Scientist: The target is a DUF1573 domain-containing protein from Deinococcus, possibly just one domain of it: MTLPRLARLLPLLLGAALAAGPPTAQVDLHPTFAGAMLVGRVTAGTTNELTGVWSPQGRARLLKCQPRCTTVQTVPFSGVLQLGPETPYRVVVSGEFRPGQRLKLALRFTNMQVLNVGVVVHSP

The starting design is an 83-residue minibinder: MSKEFKKLFKKLEKSKDPDEIFSTLREILKLAQKEGDKKAFKKAGKELKKYEKKYPGKGDKYLDPGGQLEVAIILLDDIENEQ

Computed backbone of the complex, before any changes:
Amino acid sequence: MTLPRLARLLPLLLGAALAAGPPTAQVDLHPTFAGAMLVGRVTAGTTNELTGVWSPQGRARLLKCQPRCTTVQTVPFSGVLQLGPETPYRVVVSGEFRPGQRLKLALRFTNMQVLNVGVVVHSP
Amino acid sequence: MSKEFKKLFKKLEKSKDPDEIFSTLREILKLAQKEGDKKAFKKAGKELKKYEKKYPGKGDKYLDPGGQLEVAIILLDDIENEQ
Repeated sequence: MTLPRLARLLPLLLGAALAAGPPTAQVDLHPTFAGAMLVGRVTAGTTNELTGVWSPQGRARLLKCQPRCTTVQTVPFSGVLQLGPETPYRVVVSGEFRPGQRLKLALRFTNMQVLNVGVVVHSP
Repeated sequence: MSKEFKKLFKKLEKSKDPDEIFSTLREILKLAQKEGDKKAFKKAGKELKKYEKKYPGKGDKYLDPGGQLEVAIILLDDIENEQ
């Protein structure tokens, strides 16, 4: 009795890991001089676009930096969008943010998908 | 605006050397950030845009492109334009 049946199960596990689902995000806000920057990652199971961000406090912007930054209307990504101070695409929000402050942001994606994300302002 | 800012902006006004211009702009932006002086920061940001057009690419050595100072300039410009 061989275990070639175990090899047949490996493709199923890989397929399950790639299954498409709604967007998720693991992000927080890092304070900057004139606002805050979203730091972390946004995950979608397929090619997608971040088309907007809404904040209850301040005004959010999408930036493309190569290395100079410009405002863009969308951020294309496939699978995972990494966001941070040195990533090509940034999400920034104007205003005054205190360490430990909690907010709910709304992230808008392709096909009118909206993800509500609880974030905490980073404490350095 | 403090006396230090007036001194630095006067130095900027007199400068004709791109290296001195952009290093002075960097000093003004950093000092304004340290002191929380948004007015001085906005003024320096406007000057930076002017000199970047005059001397394309010559400021990158002194001002970290895509860094926190550039992001702050963008955010303050946007807030000003909304008013």

What site does it cover?

Colleague: The target offers a hydrophobic patch around loop residues F33 and A34 and strand residue V92, along with basic R59, R61, R68 and R90 and acidic E96. The binder meets it mainly through helix 5. All structures and binding effects discussed here are computed, not measured. Each mutant is compared with the reference, the best design so far.

Scientist: What do F41V, L76D and E82Q do together?

Colleague: They are predicted to destabilize the complex severely, leaving no reliable pose. Binder F41 in helix 3 and L76 in helix 5 normally rest against target F33, while binder E82 pairs with target R59. Putting a charge on the hydrophobic patch may be costly, but the substitutions cannot be separated.

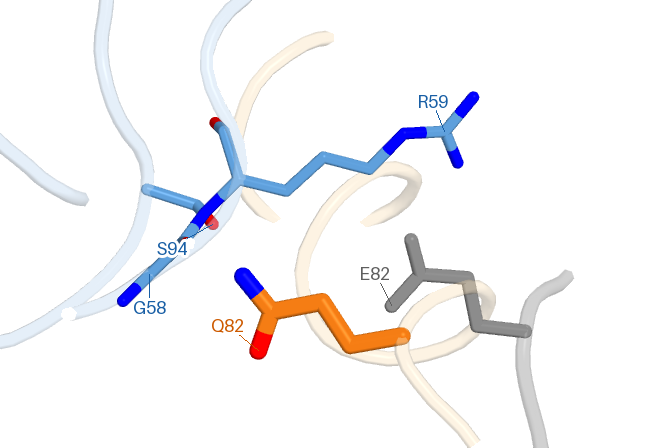
E82Q overlaid on the reference pose near target G58, R59 and S94, with the old side chain gray, the new one orange and target residues blue. In every panel, a dashed line is a polar contact in that particular model; the text counts only contacts that most of the models share.

Scientist: And P65M, in the loop before helix 5?

Colleague: It is expected to hurt. Proline lies against target P67 and R68, whereas methionine finds no lasting partner, and binder D78 stops packing against target R61. Proline's rigid ring may help shape this loop.

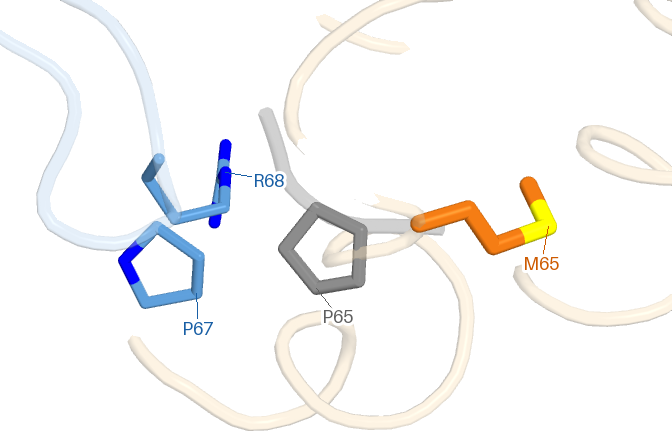
P65M beside target P67 and R68.

Scientist: What about E70D in helix 5?

Colleague: This substitution is predicted to stabilize the complex, and the mutant becomes the reference. Like glutamate, aspartate touches target R68 and C69, forming a salt bridge with the first and a hydrogen bond to the backbone of the second. Binder K38 loses its contact with target F33. The contacts do not explain the gain, though a shorter acid may sacrifice less flexibility on binding.

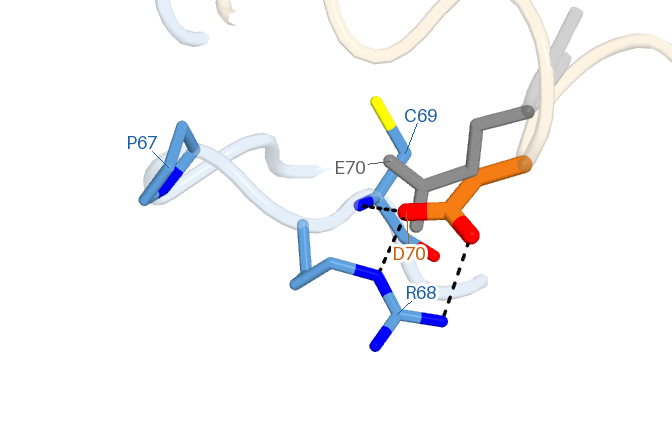
E70D beside target P67, R68 and C69.

Scientist: How does F41M fare with L76I and D78W?

Colleague: The combination is expected to hurt badly. In the reference, binder F41 and L76 meet target F33 and A34 respectively, and D78 in helix 5 pairs with target R61. The mutant cannot be placed with confidence. Tryptophan cannot form that salt bridge, which is one possible cause.

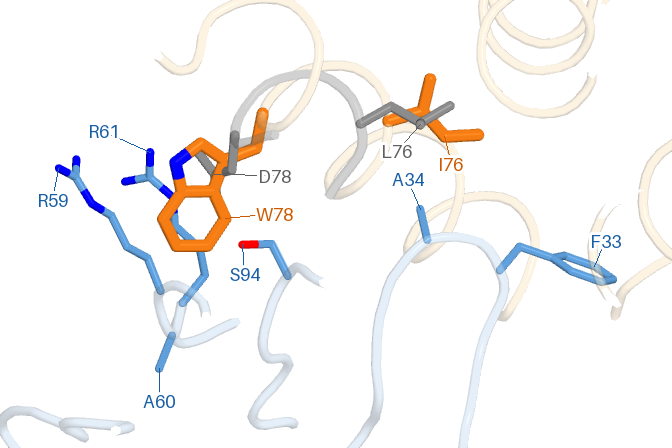
D78W and L76I near target F33, A34, R59 and R61.

Scientist: Suppose helix 5 takes D70I, V71A and L75F.

Colleague: Strong destabilization is predicted, with no dependable pose. Isoleucine removes the acid facing target R68, alanine offers less surface to target V92, and phenylalanine may crowd the space that leucine fills between target A34 and the V92 to G95 stretch. Any of these could contribute.

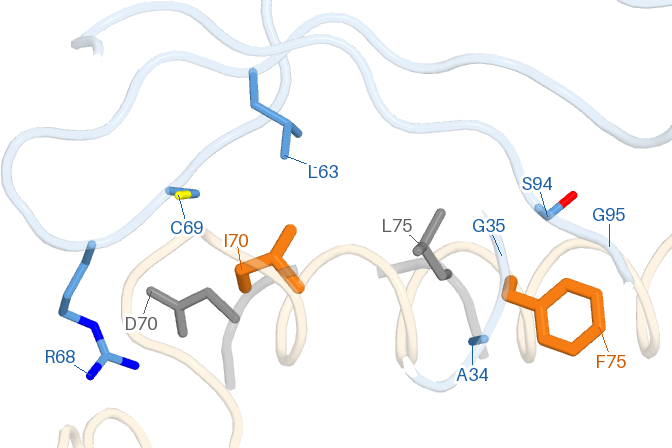
L75F and D70I near target A34, G35, R68, C69 and S94.

Scientist: What happens with Q33R, L63M and I79T?

Colleague: Together they are expected to help, and all three pass into the reference. Binder position 33 in helix 2 still lies against target F33, and binder loop position 63 against target R68. In helix 5, threonine only grazes target A34, S94 and G95, where isoleucine sits against A34 and G95. Binder K38 regains target F33, while binder V71 loses target V92. Arginine can interact favorably with an aromatic ring, but no single substitution can be credited.

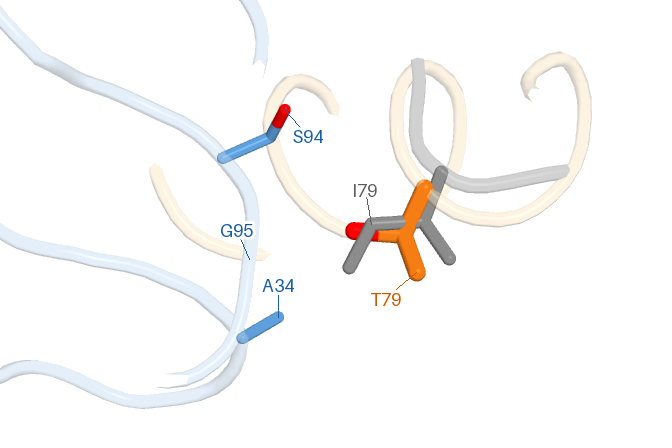
I79T beside target A34, S94 and G95.

Scientist: And K38L, F41L and D60W?

Colleague: These are predicted to destabilize the complex greatly, and the binder's placement becomes uncertain. The mutant gives up the charges that link binder K38 in helix 3 to target E96 and binder D60 in helix 4 to target R68. It also loses the aromatic ring facing target F33.

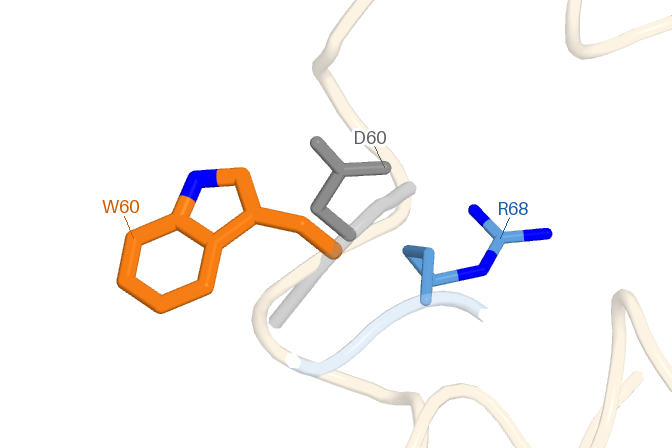
D60W overlaid on the reference pose near target R68.

Scientist: What comes of F41R, A72S and L76F?

Colleague: This mutant is predicted to stabilize the complex and takes over as the reference. Where binder F41 simply leans on target F33, arginine hydrogen-bonds to the backbone of target F33, A34 and G95 and forms a salt bridge with E96. In helix 5, position 72 trades contact with target F33 for a light touch on A34, and F76 keeps leucine's contact with target A34.

The pose also shifts. R26, L29 and K30 of binder helix 2 gather around target F33 as binder K38 leaves it, and binder E52 and D60 release target R68. Arginine's several hydrogen-bond donors plausibly suit the exposed loop backbone, although the gain belongs to the whole set.

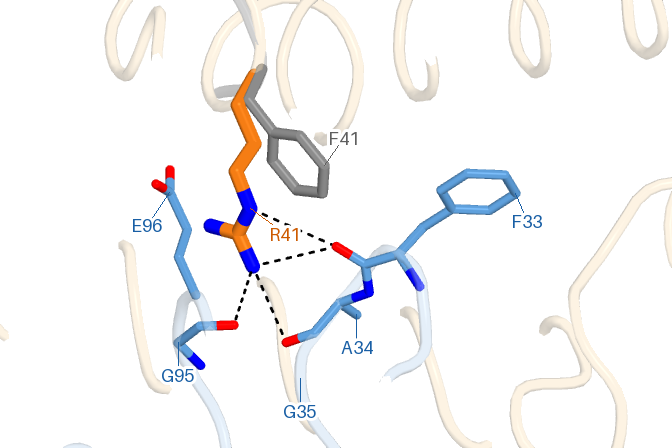
F41R near target F33, A34, G95 and E96, with the previous binder overlaid on the new pose.

Scientist: How about D64W, V71Y and D78E?

Colleague: They are expected to hurt considerably. In the reference, binder loop residue D64 touches target T32, V71 nestles among target L63, C69 and V92, and D78 pairs with target R59 and R61. The binder moves, and none of the replacements holds a steady contact. Binder R41 also loses backbone hydrogen bonds, and binder Q68 its bond to target R90. The new rings may be too bulky.

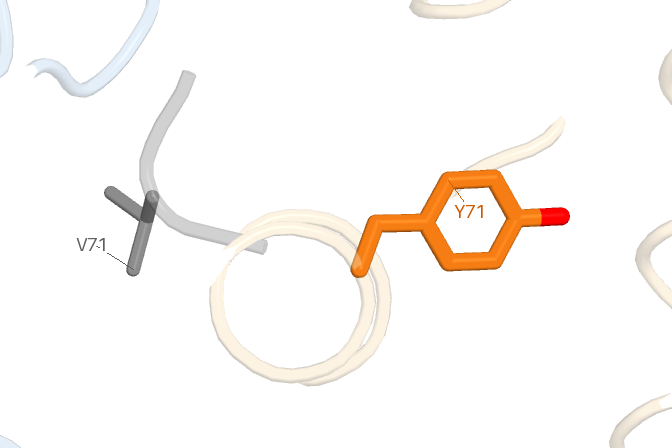
V71Y with the previous binder overlaid on the new pose and no target residue near enough to draw.

Scientist: What if the substitutions are M63D, D64L and V71L?

Colleague: The prediction is a much less stable complex with no trustworthy pose. Binder M63 now lies against target F33 in the reference, so aspartate would bring a charge to that ring. The leucines change the side chains facing target T32 and the L63, C69 and V92 cluster, leaving the cause unresolved.

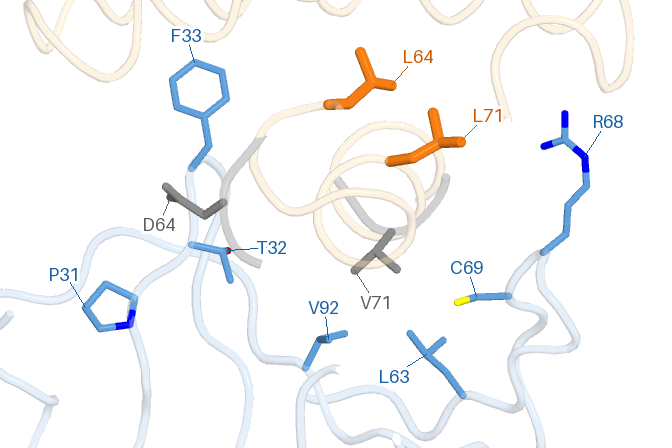
V71L and D64L near target T32, F33, L63, C69 and V92.

Scientist: And R41F with D64F and D70I?

Colleague: That set is expected to hurt greatly. Binder F41 touches target F33 but cannot reproduce arginine's hydrogen bonds or salt bridge. Binder F64 loses target T32, and I70 stays against target C69 without bonding to its backbone. Binder Q68 switches from target R90 to the backbone of P67 and C69. The new contacts apparently cannot replace the polar ones lost.

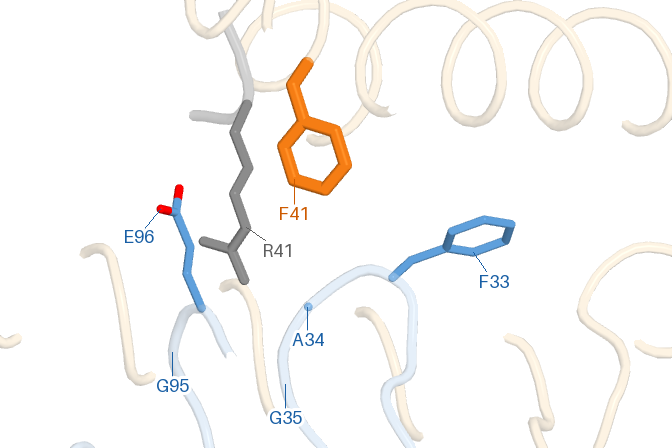
R41F beside target F33, A34, G95 and E96.

Scientist: What is the effect of L29A, F76M and D78E?

Colleague: They are predicted to destabilize the complex sharply, and no clear pose emerges. Alanine shortens a helix 2 side chain on target F33, methionine replaces the ring on target A34, and glutamate lengthens the acid facing target R59 and R61. Charge is unchanged, which suggests a problem of shape.

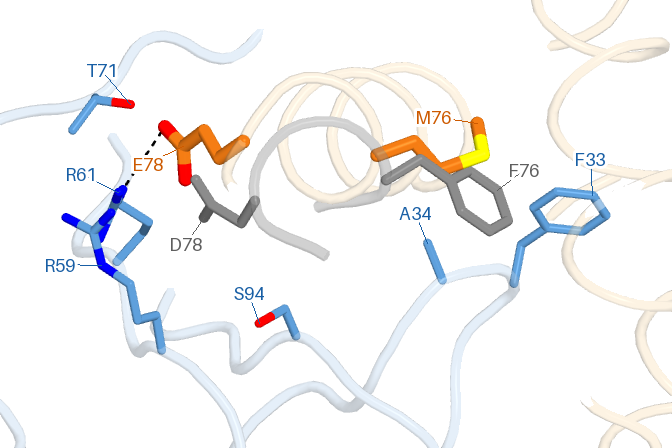
D78E and F76M near target F33, A34, R59 and R61.

Scientist: How do R41F and D70I behave alongside F76L?

Colleague: Severe destabilization is predicted here too. Binder L76 keeps the contact with target A34, but F41 has no stable partner and I70 only brushes target R68 and C69. Binder E52 and D60 regain their salt bridges to target R68, while binder Q68 loses target R90. Two unfavorable mutants share R41F and D70I, casting suspicion on that pair without isolating either.

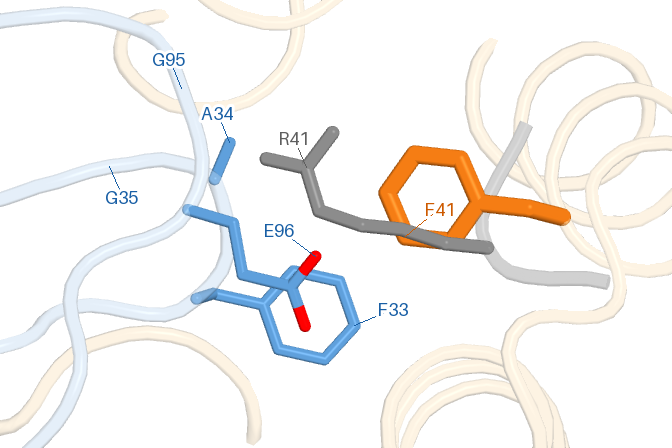
R41F with target F33, A34, G35, G95 and E96.

Scientist: What does D64Y do alone?

Colleague: It is expected to hurt a great deal. Tyrosine touches target T32 as aspartate does, yet binder R41 loses its hydrogen bonds to the backbone of target F33 and G95. Extra packing of binder I74 against target L63 and C69 does not compensate. The small acid may support a loop shape that aligns the rest of the interface.

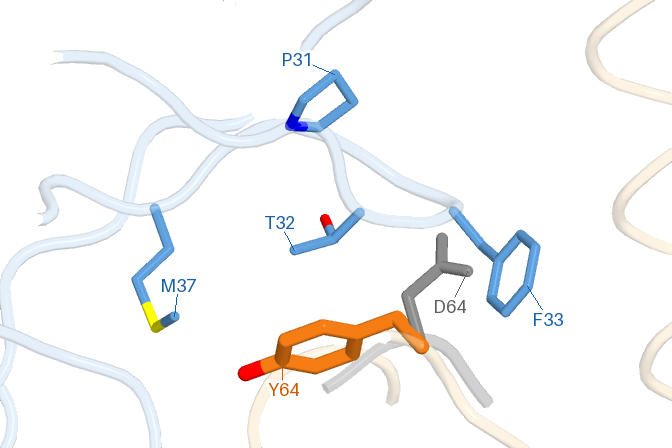
D64Y beside target P31, T32, F33 and M37.

Scientist: And K38D in helix 3?

Colleague: Predicted stability is essentially unchanged, so the reference keeps lysine. That lysine hardly reaches target E96, and aspartate puts a like charge near it. Binder R41 loses some backbone bonds and its packing on target E96, while settling against target G95. Position 38 seems peripheral in this pose. Since D64Y loses the same bonds, their loss alone probably does not explain its penalty.

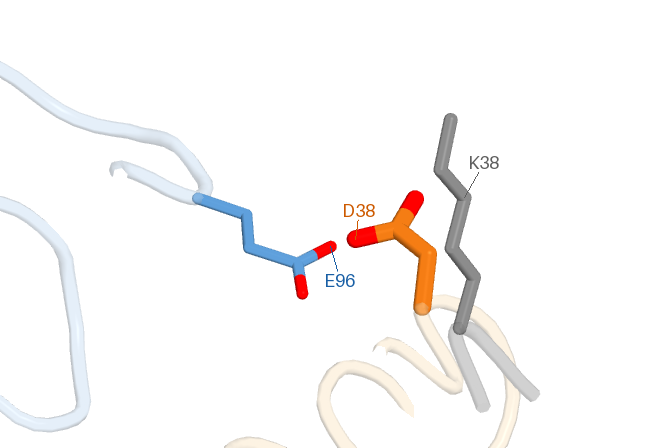
K38D beside target E96.

Scientist: What about L29Y, D64N and E82K?

Colleague: The trio is predicted to destabilize the complex heavily, leaving its arrangement uncertain. Tyrosine adds bulk at target F33, and asparagine removes the charge beside target T32. Lysine brings a positive charge toward target R59, which binder E82 only skims. Each is a plausible liability.

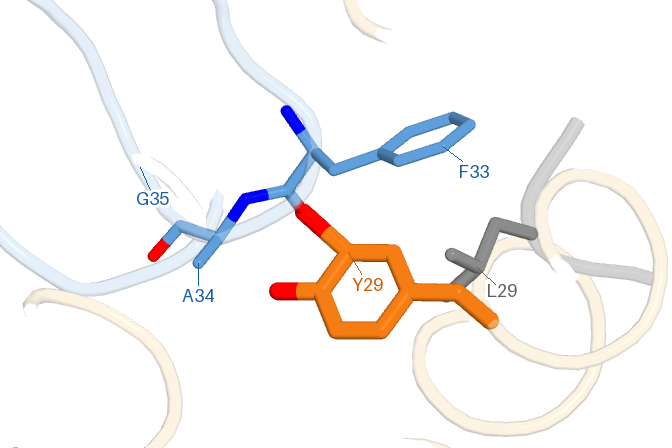
L29Y beside target F33, A34 and G35.

Scientist: How do R33L, F76M and E82L turn out?

Colleague: They are expected to hurt substantially. Binder L33 still meets target F33 and L82 gains packing on target R59, but M76 makes only glancing contact with target F33 and A34. Binder R26 leaves target F33, and binder R41 loses its bond to target G95 and its packing on E96. A looser fit around these target loops may outweigh the restored salt bridges to target R68.

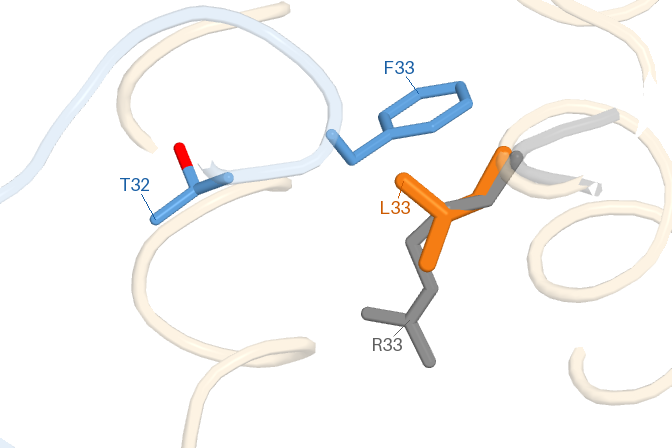
R33L near target T32 and F33, with the previous binder overlaid on the new pose.

Scientist: Which design is best overall?

Colleague: The one carrying Q33R, F41R, L63M, E70D, A72S, L76F and I79T. It is predicted to form a far more stable complex than the starting design, with a confidently modelled interface: MSKEFKKLFKKLEKSKDPDEIFSTLREILKLARKEGDKKARKKAGKELKKYEKKYPGKGDKYMDPGGQLDVSIILFDDTENEQ

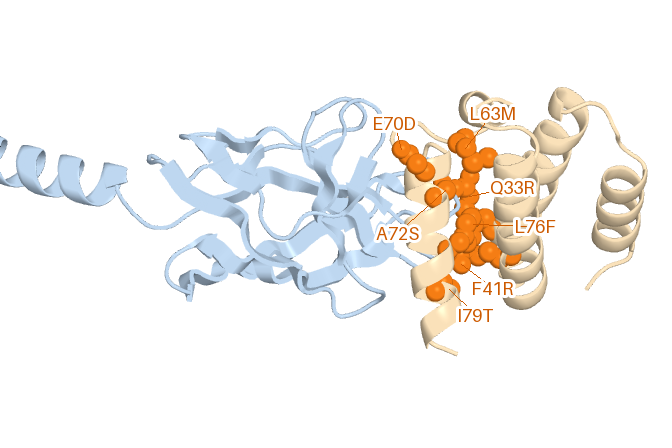
The whole final complex, with the target pale blue, the binder pale orange and side chains that differ from the start as orange spheres.

Scientist: So what does this target want from a binder?

Colleague: The predictions favor surrounding target F33 with leucine, methionine and long basic side chains, here binder R26, L29, K30, R33 and M63. They also favor hydrophobic V71, L75 and F76 on helix 5, covering the target patch around A34 and V92.

Polar groups complete the preferred interface. Binder R41 reaches the target's loop backbone and E96, Q68 bonds to target R90, and D78 pairs with target R59 and R61. Single substitutions give the clearest evidence: aspartate is favored over glutamate at binder position 70, facing the target's C69 backbone, aspartate over tyrosine at 64, and proline over methionine at 65.

The predictions discourage bulky replacements at binder position 64 and, less certainly because those substitutions come in groups, acids against target F33 or A34, larger side chains at binder position 71, and hydrophobic replacements for binder R41 and D70 together. They favor preserving the fit around target F33 and its neighboring backbone over collecting extra salt bridges to target R68.